Side-chain replacements in a minibinder against a DUF5675 domain-containing protein

The target was a DUF5675 domain-containing protein from Bacteroidota, and the sequence used may represent a single domain of it. Its binding site combined a helix near the amino terminus with neighboring strands and loops. The starting design was a helical minibinder of 90 residues.

Target sequence: MTNNYKKIKDRFSLKRKYLPDGTNGQLWLQQQLICIKIELLWKENKLRKSCIPEGCYTIKKRSSQKFGEHFLITNVPNRSMILIYPANHAKTELQGCIAPVTKLTGEGRGELSRKAFTNFKTLVNDKLDRDQKVILMIKSKQHDNY

Starting binder sequence: MTEVERIELMFDAIDDIVDYIDDPDYKPEVENEYGLPIGKYSKKNLEKFAERALKAVDKFLDGKISAKELEKRYKKALKKLEEDQKKDEQ

Predicted complex (target, then binder):
Amino acid sequence: MTNNYKKIKDRFSLKRKYLPDGTNGQLWLQQQLICIKIELLWKENKLRKSCIPEGCYTIKKRSSQKFGEHFLITNVPNRSMILIYPANHAKTELQGCIAPVTKLTGEGRGELSRKAFTNFKTLVNDKLDRDQKVILMIKSKQHDNY
Amino acid sequence: MTEVERIELMFDAIDDIVDYIDDPDYKPEVENEYGLPIGKYSKKNLEKFAERALKAVDKFLDGKISAKELEKRYKKALKKLEEDQKKDEQ
């Protein structure tokens, strides 16, 4: 019988480090480091002020005139329009969204986000174009270096 | 243990079973509290378990049930696996 079972082993993980002026971290596909990312601080999931809660989410394609092709994170508690798109400065650009970056320049700050996002997009679209759900696990990385 | 960590353990256990179902030469590796001694069960009964567990995972990922309800349904699927196996051994 063909394997129609959900392919949950090929999931993405976002490993966070919460810092005074932002939330930095890493994006992984299984055990492969894909890129770095930036987010806002954790502020109790407050609209437009906080990164989203730790948890297990799915990612879907989205397109808009403002951001072009990007991604939507679904089923976030009490939040809507939580996106993944290129940005280099969390406080001014993200309002709770997630931005891949190539290199960190500070807390909640990075550079070459479009380059990192393009790589991330290729990997996510490979799965979505095969009708696979894309799972994103968001968790903290306690005391360990990235 | 955090809720995300429990979800990960359940997902790892399900993945291990699915890999075994797809390839009988696969050697199950998961040894967490949600795992099971896969060799104890027939492949047919493991397939039934996987279908039940993955149905619950799909509902969870769609936002239709909570993580706590997912775990409850996972444990219920384990009970049914034991029942199915005992029935076959009569």

All structures and outcomes described here were computed, and remain plausible but unverified predictions.

The target's site offered nonpolar side chains at Ile8 on the helix and at Cys56, Ile135 and Met137 on the strands, with Tyr5 nearby. It also carried the positive charges of Lys7, Lys9, Arg11, Lys133 and Lys139. The binder approached it with its first two helices. Each variant was made from the baseline, meaning the best design at that point, and compared with it. All replacements were in the binder.

(1) Applied to the starting design, Ile7Val with Leu54Phe was predicted to be neutral for binding. In the first helix, the shorter Val7 kept the contact with target Cys56 but no longer reached Met137. In the second, Phe54 lay against target Tyr5, as the leucine had, and extended to Ile8. The loss and gain may have offset each other, or both may have mattered little. The baseline was retained.

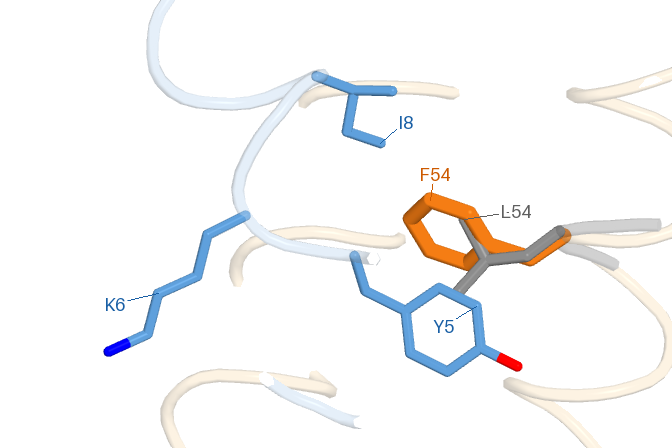
Leu54Phe beside target Tyr5, Lys6 and Ile8, with the old side chain in gray, the new one in orange and target residues in blue. Dashes in these pictures mark polar contacts in a single prediction; a bond that most other predictions lack is treated as absent in the text.

(2) Predicted binding after Glu8Tyr with Asp22Glu was greatly reduced. Glu8, in the first helix, had rested against target Met137 and formed a salt bridge with Lys139, and the uncharged tyrosine kept only the Met137 contact. Further along, Glu22 gave up the aspartate's hydrogen bond to target Asn3 and lay against Tyr5. The missing salt bridge was a plausible cause, although the two replacements were not separated.

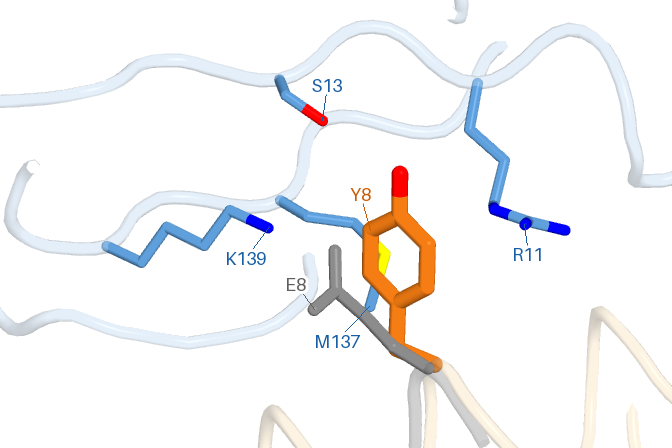
Glu8Tyr with target Arg11, Ser13, Met137 and Lys139.

(3) With Phe11Leu and Leu54Met, the binder was predicted to be on par with the baseline, which stayed in place. Phe11, in the first helix, had touched target Ile8, Arg11, Cys56 and Ile135, whereas the smaller leucine reached only Arg11. The flexible Met54 kept target Tyr5 and added Asn4. The contacts did not readily explain why losing so much nonpolar packing cost so little.

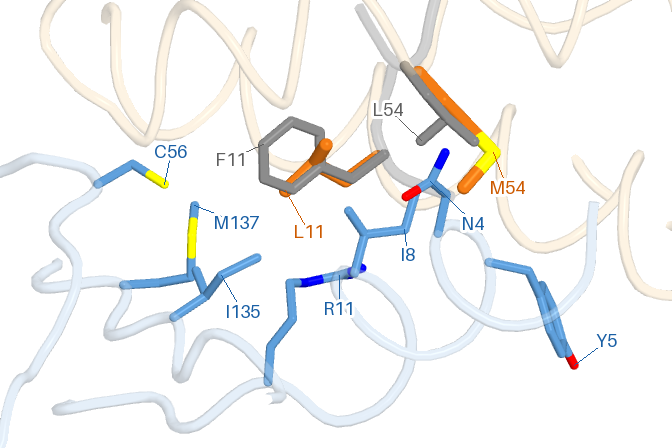
Phe11Leu and Leu54Met among target Asn4, Tyr5, Ile8, Arg11, Cys56 and Ile135.

(4) Leu61Trp was predicted to be strongly detrimental to binding. Leu61, late in the second helix, had nestled against target Thr58 and Ile135, with a backbone hydrogen bond to Asn75. Tryptophan kept Ile135 but exchanged the other partners for Ile8 and Lys133. Binder Ile7 also lost target Cys56, and binder Phe11 lost Ile135, suggesting that the bulky indole disturbed the neighboring packing.

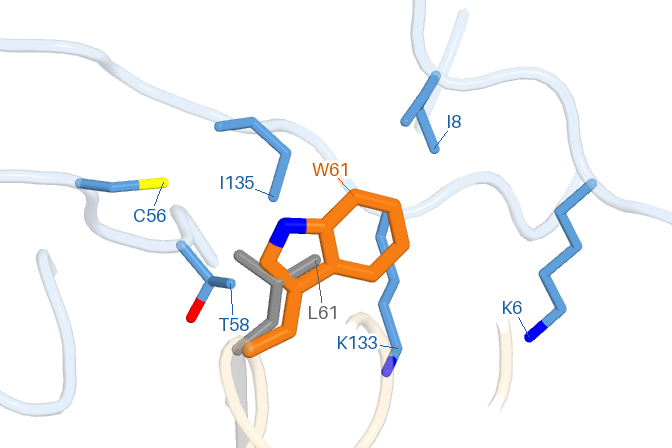
Leu61Trp with target Ile8, Cys56, Thr58, Lys133 and Ile135.

(5) After Gly63Met, modelled binding was reduced. Gly63, in the loop following the second helix, had only grazed target Asn75, and methionine made fuller contact with it. That contact did not account for the decline. Glycine can adopt backbone angles that other residues tolerate poorly, so the replacement may have strained the turn.

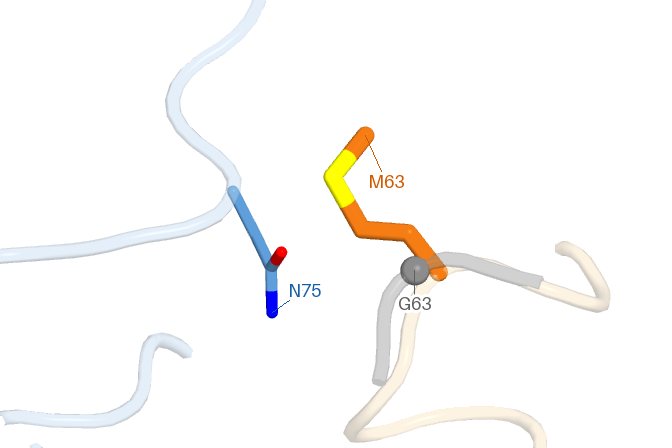
Gly63Met beside target Asn75.

(6) Glu8Asp gave a likely better binder than the baseline, according to the prediction. The shorter acid preserved the salt bridge to target Lys139 and the contact with Met137, while adding a salt bridge and a backbone hydrogen bond to Arg11. Binder Val4 shifted from target Glu54 toward Met137 and Lys139, and binder Glu51 met target Met1. Aspartate appeared to hold its charge where both basic residues could use it. This variant became the baseline.

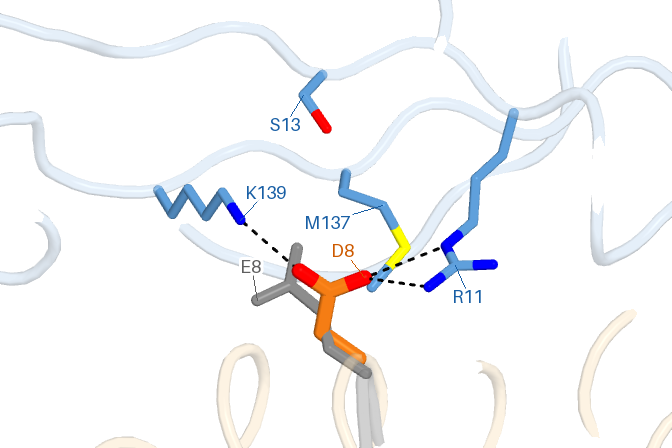
Glu8Asp with target Arg11, Ser13, Met137 and Lys139.

(7) Applied to the new baseline, Glu89Asp was predicted to be neutral and was not adopted. Neither acid, at the end of the third helix, made lasting contact with the target, so little effect was to be expected. The contact between binder Glu51 and target Met1 disappeared without evident cost, which suggested that it was dispensable.

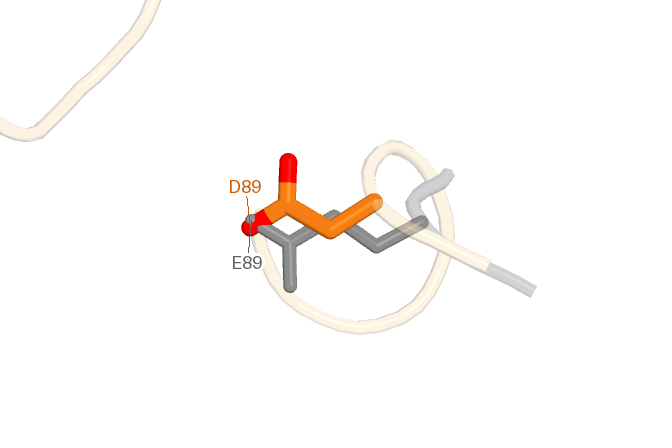
Glu89Asp, with no target residue near enough to be drawn.

(8) Predicted binding after Asp22Lys was essentially unchanged, as was the baseline. Asp22, which by then formed a hydrogen bond with target Tyr5, gave way to a lysine that simply lay against that residue. Tolerance of a charge reversal implied that this end of the first helix was permissive, and pointed to Glu8Tyr as the likelier liability in variant 2.

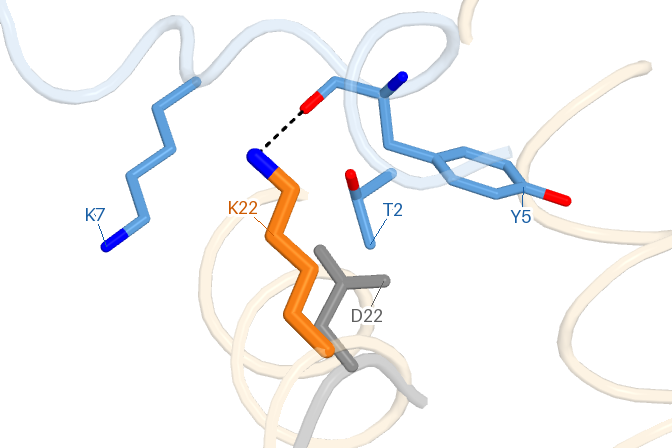
Asp22Lys near target Thr2, Tyr5 and Lys7.

(9) With Phe11Tyr and Asp12Gln, the binder was expected to be far poorer than the baseline. Tyr11 kept the phenylalanine's partners and added target Met137, but brought a hydroxyl into largely nonpolar surroundings. Neutral Gln12 only brushed target Arg11, with which the aspartate had formed a salt bridge. Either burial of the hydroxyl or loss of the charge pair could have been responsible.

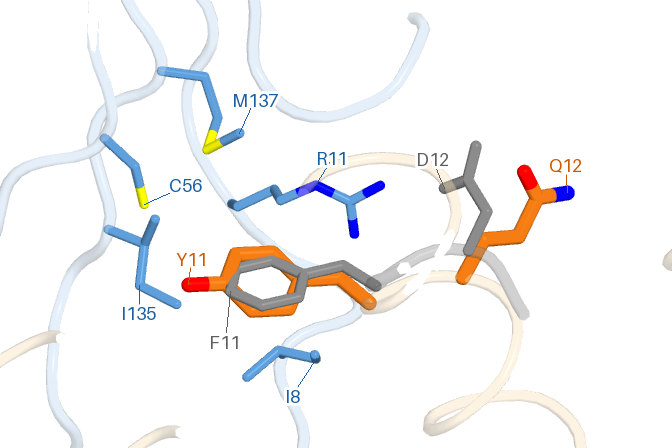
Phe11Tyr and Asp12Gln with target Ile8, Arg11, Cys56, Ile135 and Met137.

(10) Ile7Phe with Asp12Trp was predicted to be highly detrimental to binding. The variant could not be placed reliably on the target, so its contacts were unknown. In the baseline, Ile7 had fitted against target Cys56 and Met137, and Asp12 had paired with Arg11. Large rings at both positions may have crowded the first helix away from the site, and tryptophan could not supply the negative charge.

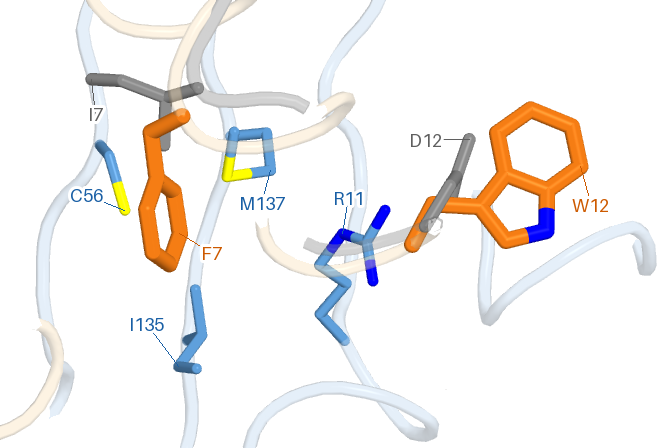
Ile7Phe and Asp12Trp, superimposed on the baseline's pose, with target Arg11, Cys56, Ile135 and Met137.

(11) Computed binding after Asp58Tyr with Phe60Val, both in the second helix, fell sharply. Asp58 had formed a hydrogen bond with target Asn4, and the tyrosine bonded to that residue's backbone while leaning on Lys133. Val60 lost the phenylalanine's contact with target Cys56. Removing an acid near the target's lysines and shrinking a nonpolar side chain were both plausible costs.

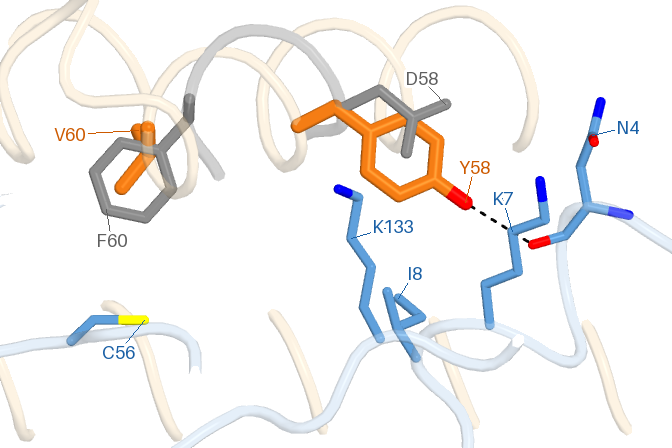
Asp58Tyr and Phe60Val with target Asn4, Lys7, Ile8, Cys56 and Lys133.

(12) Glu5Ser with Ile14Phe, both in the first helix, gave a predicted binder poorer than the baseline. Glu5 had no persistent partner, and serine came only marginally into contact with target His143. Phe14 pressed against target Ile8, which the isoleucine had scarcely reached. These added contacts did not explain the result, though serine's lower helix propensity or crowding by the ring might have contributed.

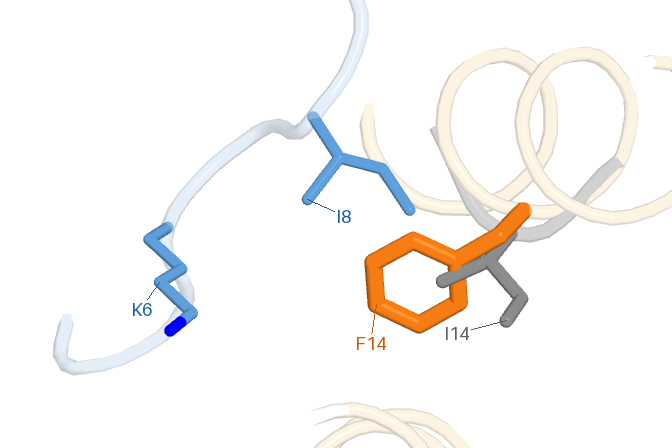
Ile14Phe beside target Lys6 and Ile8.

(13) Leu61Phe was predicted to be severely detrimental to binding. The ring retained the leucine's contacts with target Thr58 and Ile135 and added Cys56 and Tyr57, so the decline was not evident from the contacts. Together with Leu61Trp, it suggested that this position suited a smaller, aliphatic side chain, and that touching more of the target did not ensure a better fit.

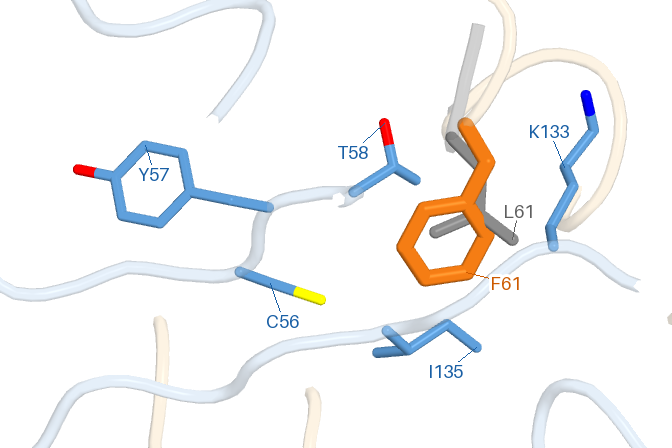
Leu61Phe with target Cys56, Tyr57, Thr58, Lys133 and Ile135.

(14) Binding after Val57Phe was predicted to be reduced. Val57, in the second helix, had sat against target Ile8, whereas phenylalanine found no stable partner. Binder Phe11 also lost target Cys56, and binder Asp15 lost both its contact with target Ile8 and its hydrogen bond to the Lys9 backbone. The ring was probably too large for the valine's place, shifting the packing around it.

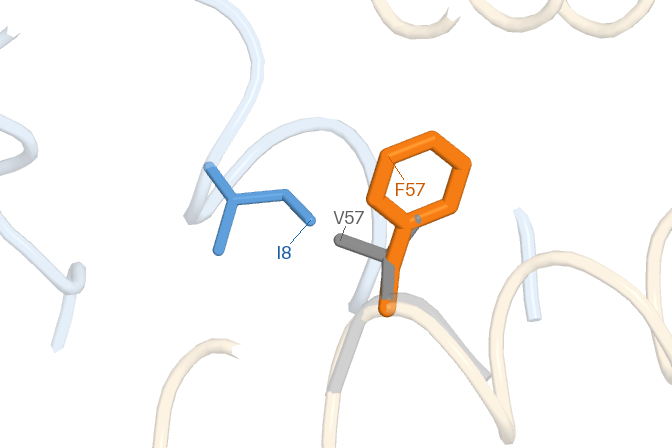
Val57Phe beside target Ile8.

(15) With Val4Thr and Asp58Trp, the binder was modelled as poorer than the baseline. Val4, early in the first helix, had touched target Gly55, Met137 and Lys139, but the more polar threonine kept only Gly55. Trp58 exchanged the hydrogen bond to target Asn4 for uncharged contacts with Lys7 and Lys133. Binder Ile7 also lost target Cys56. Thinner packing, the missing acid or both may have been at fault.

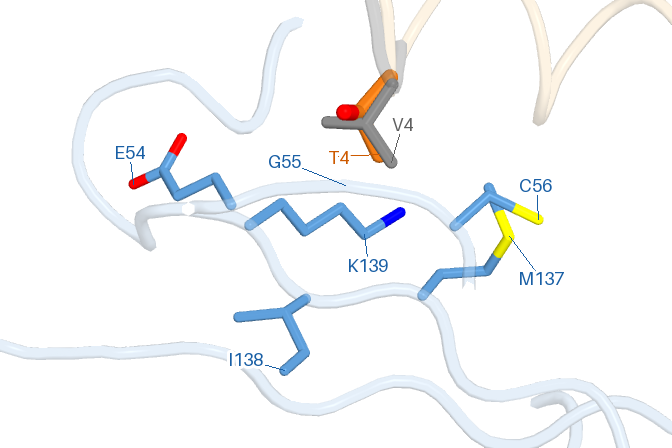
Val4Thr with target Glu54, Gly55, Cys56, Met137 and Lys139.

(16) Glu5Tyr with Asp8Tyr was predicted to be very detrimental to binding. Position 5 remained without a steady partner. Tyr8 kept target Met137 but forfeited the salt bridges to Arg11 and Lys139 and the backbone hydrogen bond, while binder Val4 drew away from Met137 and Lys139. Tyrosine at position 8 had thus accompanied a large decline with different companion replacements, supporting the inference that an acid was needed there.

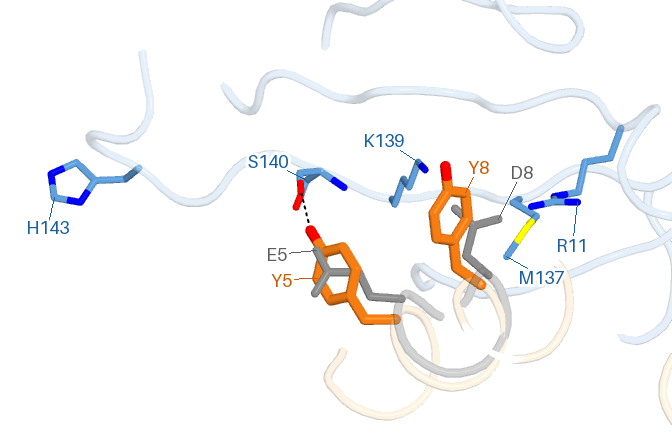
Glu5Tyr and Asp8Tyr with target Arg11, Met137, Lys139, Ser140 and His143.

(17) Predicted binding after Phe11Tyr with Asp12Glu was greatly reduced. No dependable binding arrangement emerged, so the fate of Phe11's nonpolar contacts and Asp12's salt bridge to target Arg11 could not be followed. Keeping a negative charge at position 12 did not rescue the design. This cast suspicion on the tyrosine shared with variant 9, although the longer glutamate might also have fitted badly.

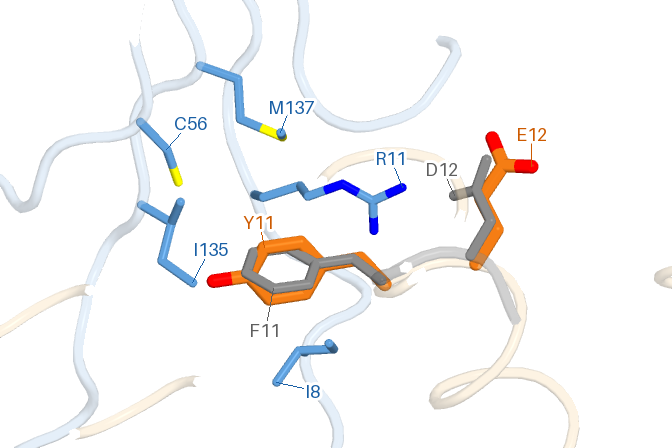
Phe11Tyr and Asp12Glu with target Ile8, Arg11, Cys56, Ile135 and Met137.

(18) Ile7Ala with Phe60Tyr gave a far poorer predicted binder than the baseline. Alanine lost the isoleucine's contact with target Cys56 and only skimmed Met137. Tyr60 still touched Cys56, as the phenylalanine had, but binder Leu61 lost target Thr58. A gap left by alanine, an added hydroxyl beside the nonpolar patch, or the two together could have loosened the interface.

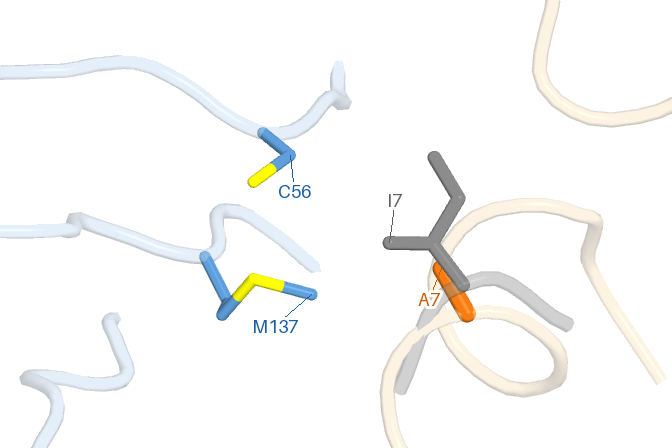
Ile7Ala with target Cys56 and Met137.

(19) Val18Gly with Ile38Leu was predicted to be beneficial for binding. Glycine, in the first helix, gave up most of the valine's contact with target Tyr5, while loop position 38 had no regular target contact before or after. Binder Phe11 gained target Met137, and binder Leu54 gained Asn4. Binder Asp15 traded its contacts with target Ile8, Arg11 and the Lys9 backbone for a salt bridge to Lys9. Removing the valine may have let the helices settle differently, but neither replacement was tested alone. Both were carried forward.

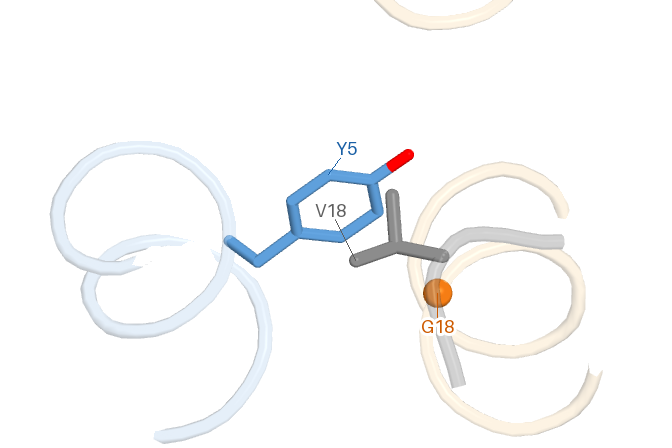
Val18Gly beside target Tyr5.

The best design overall carried Glu8Asp, Val18Gly and Ile38Leu. Its predicted binding was far better than that of the starting design, and its interface was modelled with confidence.

Final binder sequence: MTEVERIDLMFDAIDDIGDYIDDPDYKPEVENEYGLPLGKYSKKNLEKFAERALKAVDKFLDGKISAKELEKRYKKALKKLEEDQKKDEQ

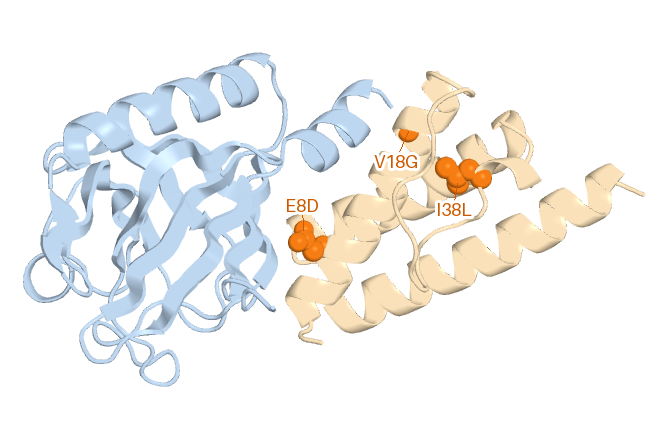
The final complex, with the target in pale blue, the binder in pale orange and the side chains that differ from the start as orange spheres.

The predictions favored a closely fitted nonpolar center. Binder Val4, Ile7, Phe11, Phe60 and Leu61 covered the target's strands around Cys56, Ile135 and Met137, with Phe11 also reaching Ile8, and binder Leu54 lay against target Asn4 and Tyr5. Valine at position 7, leucine at position 11 and phenylalanine or methionine at position 54 were tolerated in the pairs tested.

Around this center, the predictions favored acids facing the target's basic residues. The clearest case was aspartate at binder position 8, which bridged target Arg11 and Lys139. Binder Asp12 also paired with target Arg11, Asp15 and Asp19 with Lys9, Asp58 with Lys7, and Asp62 with Lys133. Positions 22 and 89 appeared permissive, and glycine at position 18 was favored in combination with Leu38.

The changes to avoid, on these predictions, were aromatic rings at positions 57 and 61 and methionine in place of Gly63, each tested alone. Paired replacements also argued against tyrosine at positions 8 and 11, alanine or phenylalanine at position 7, and giving up Asp12, Asp58 or Phe60. Overall, the modelled site favored well-placed negative charges and nonpolar side chains of fitting size over added bulk.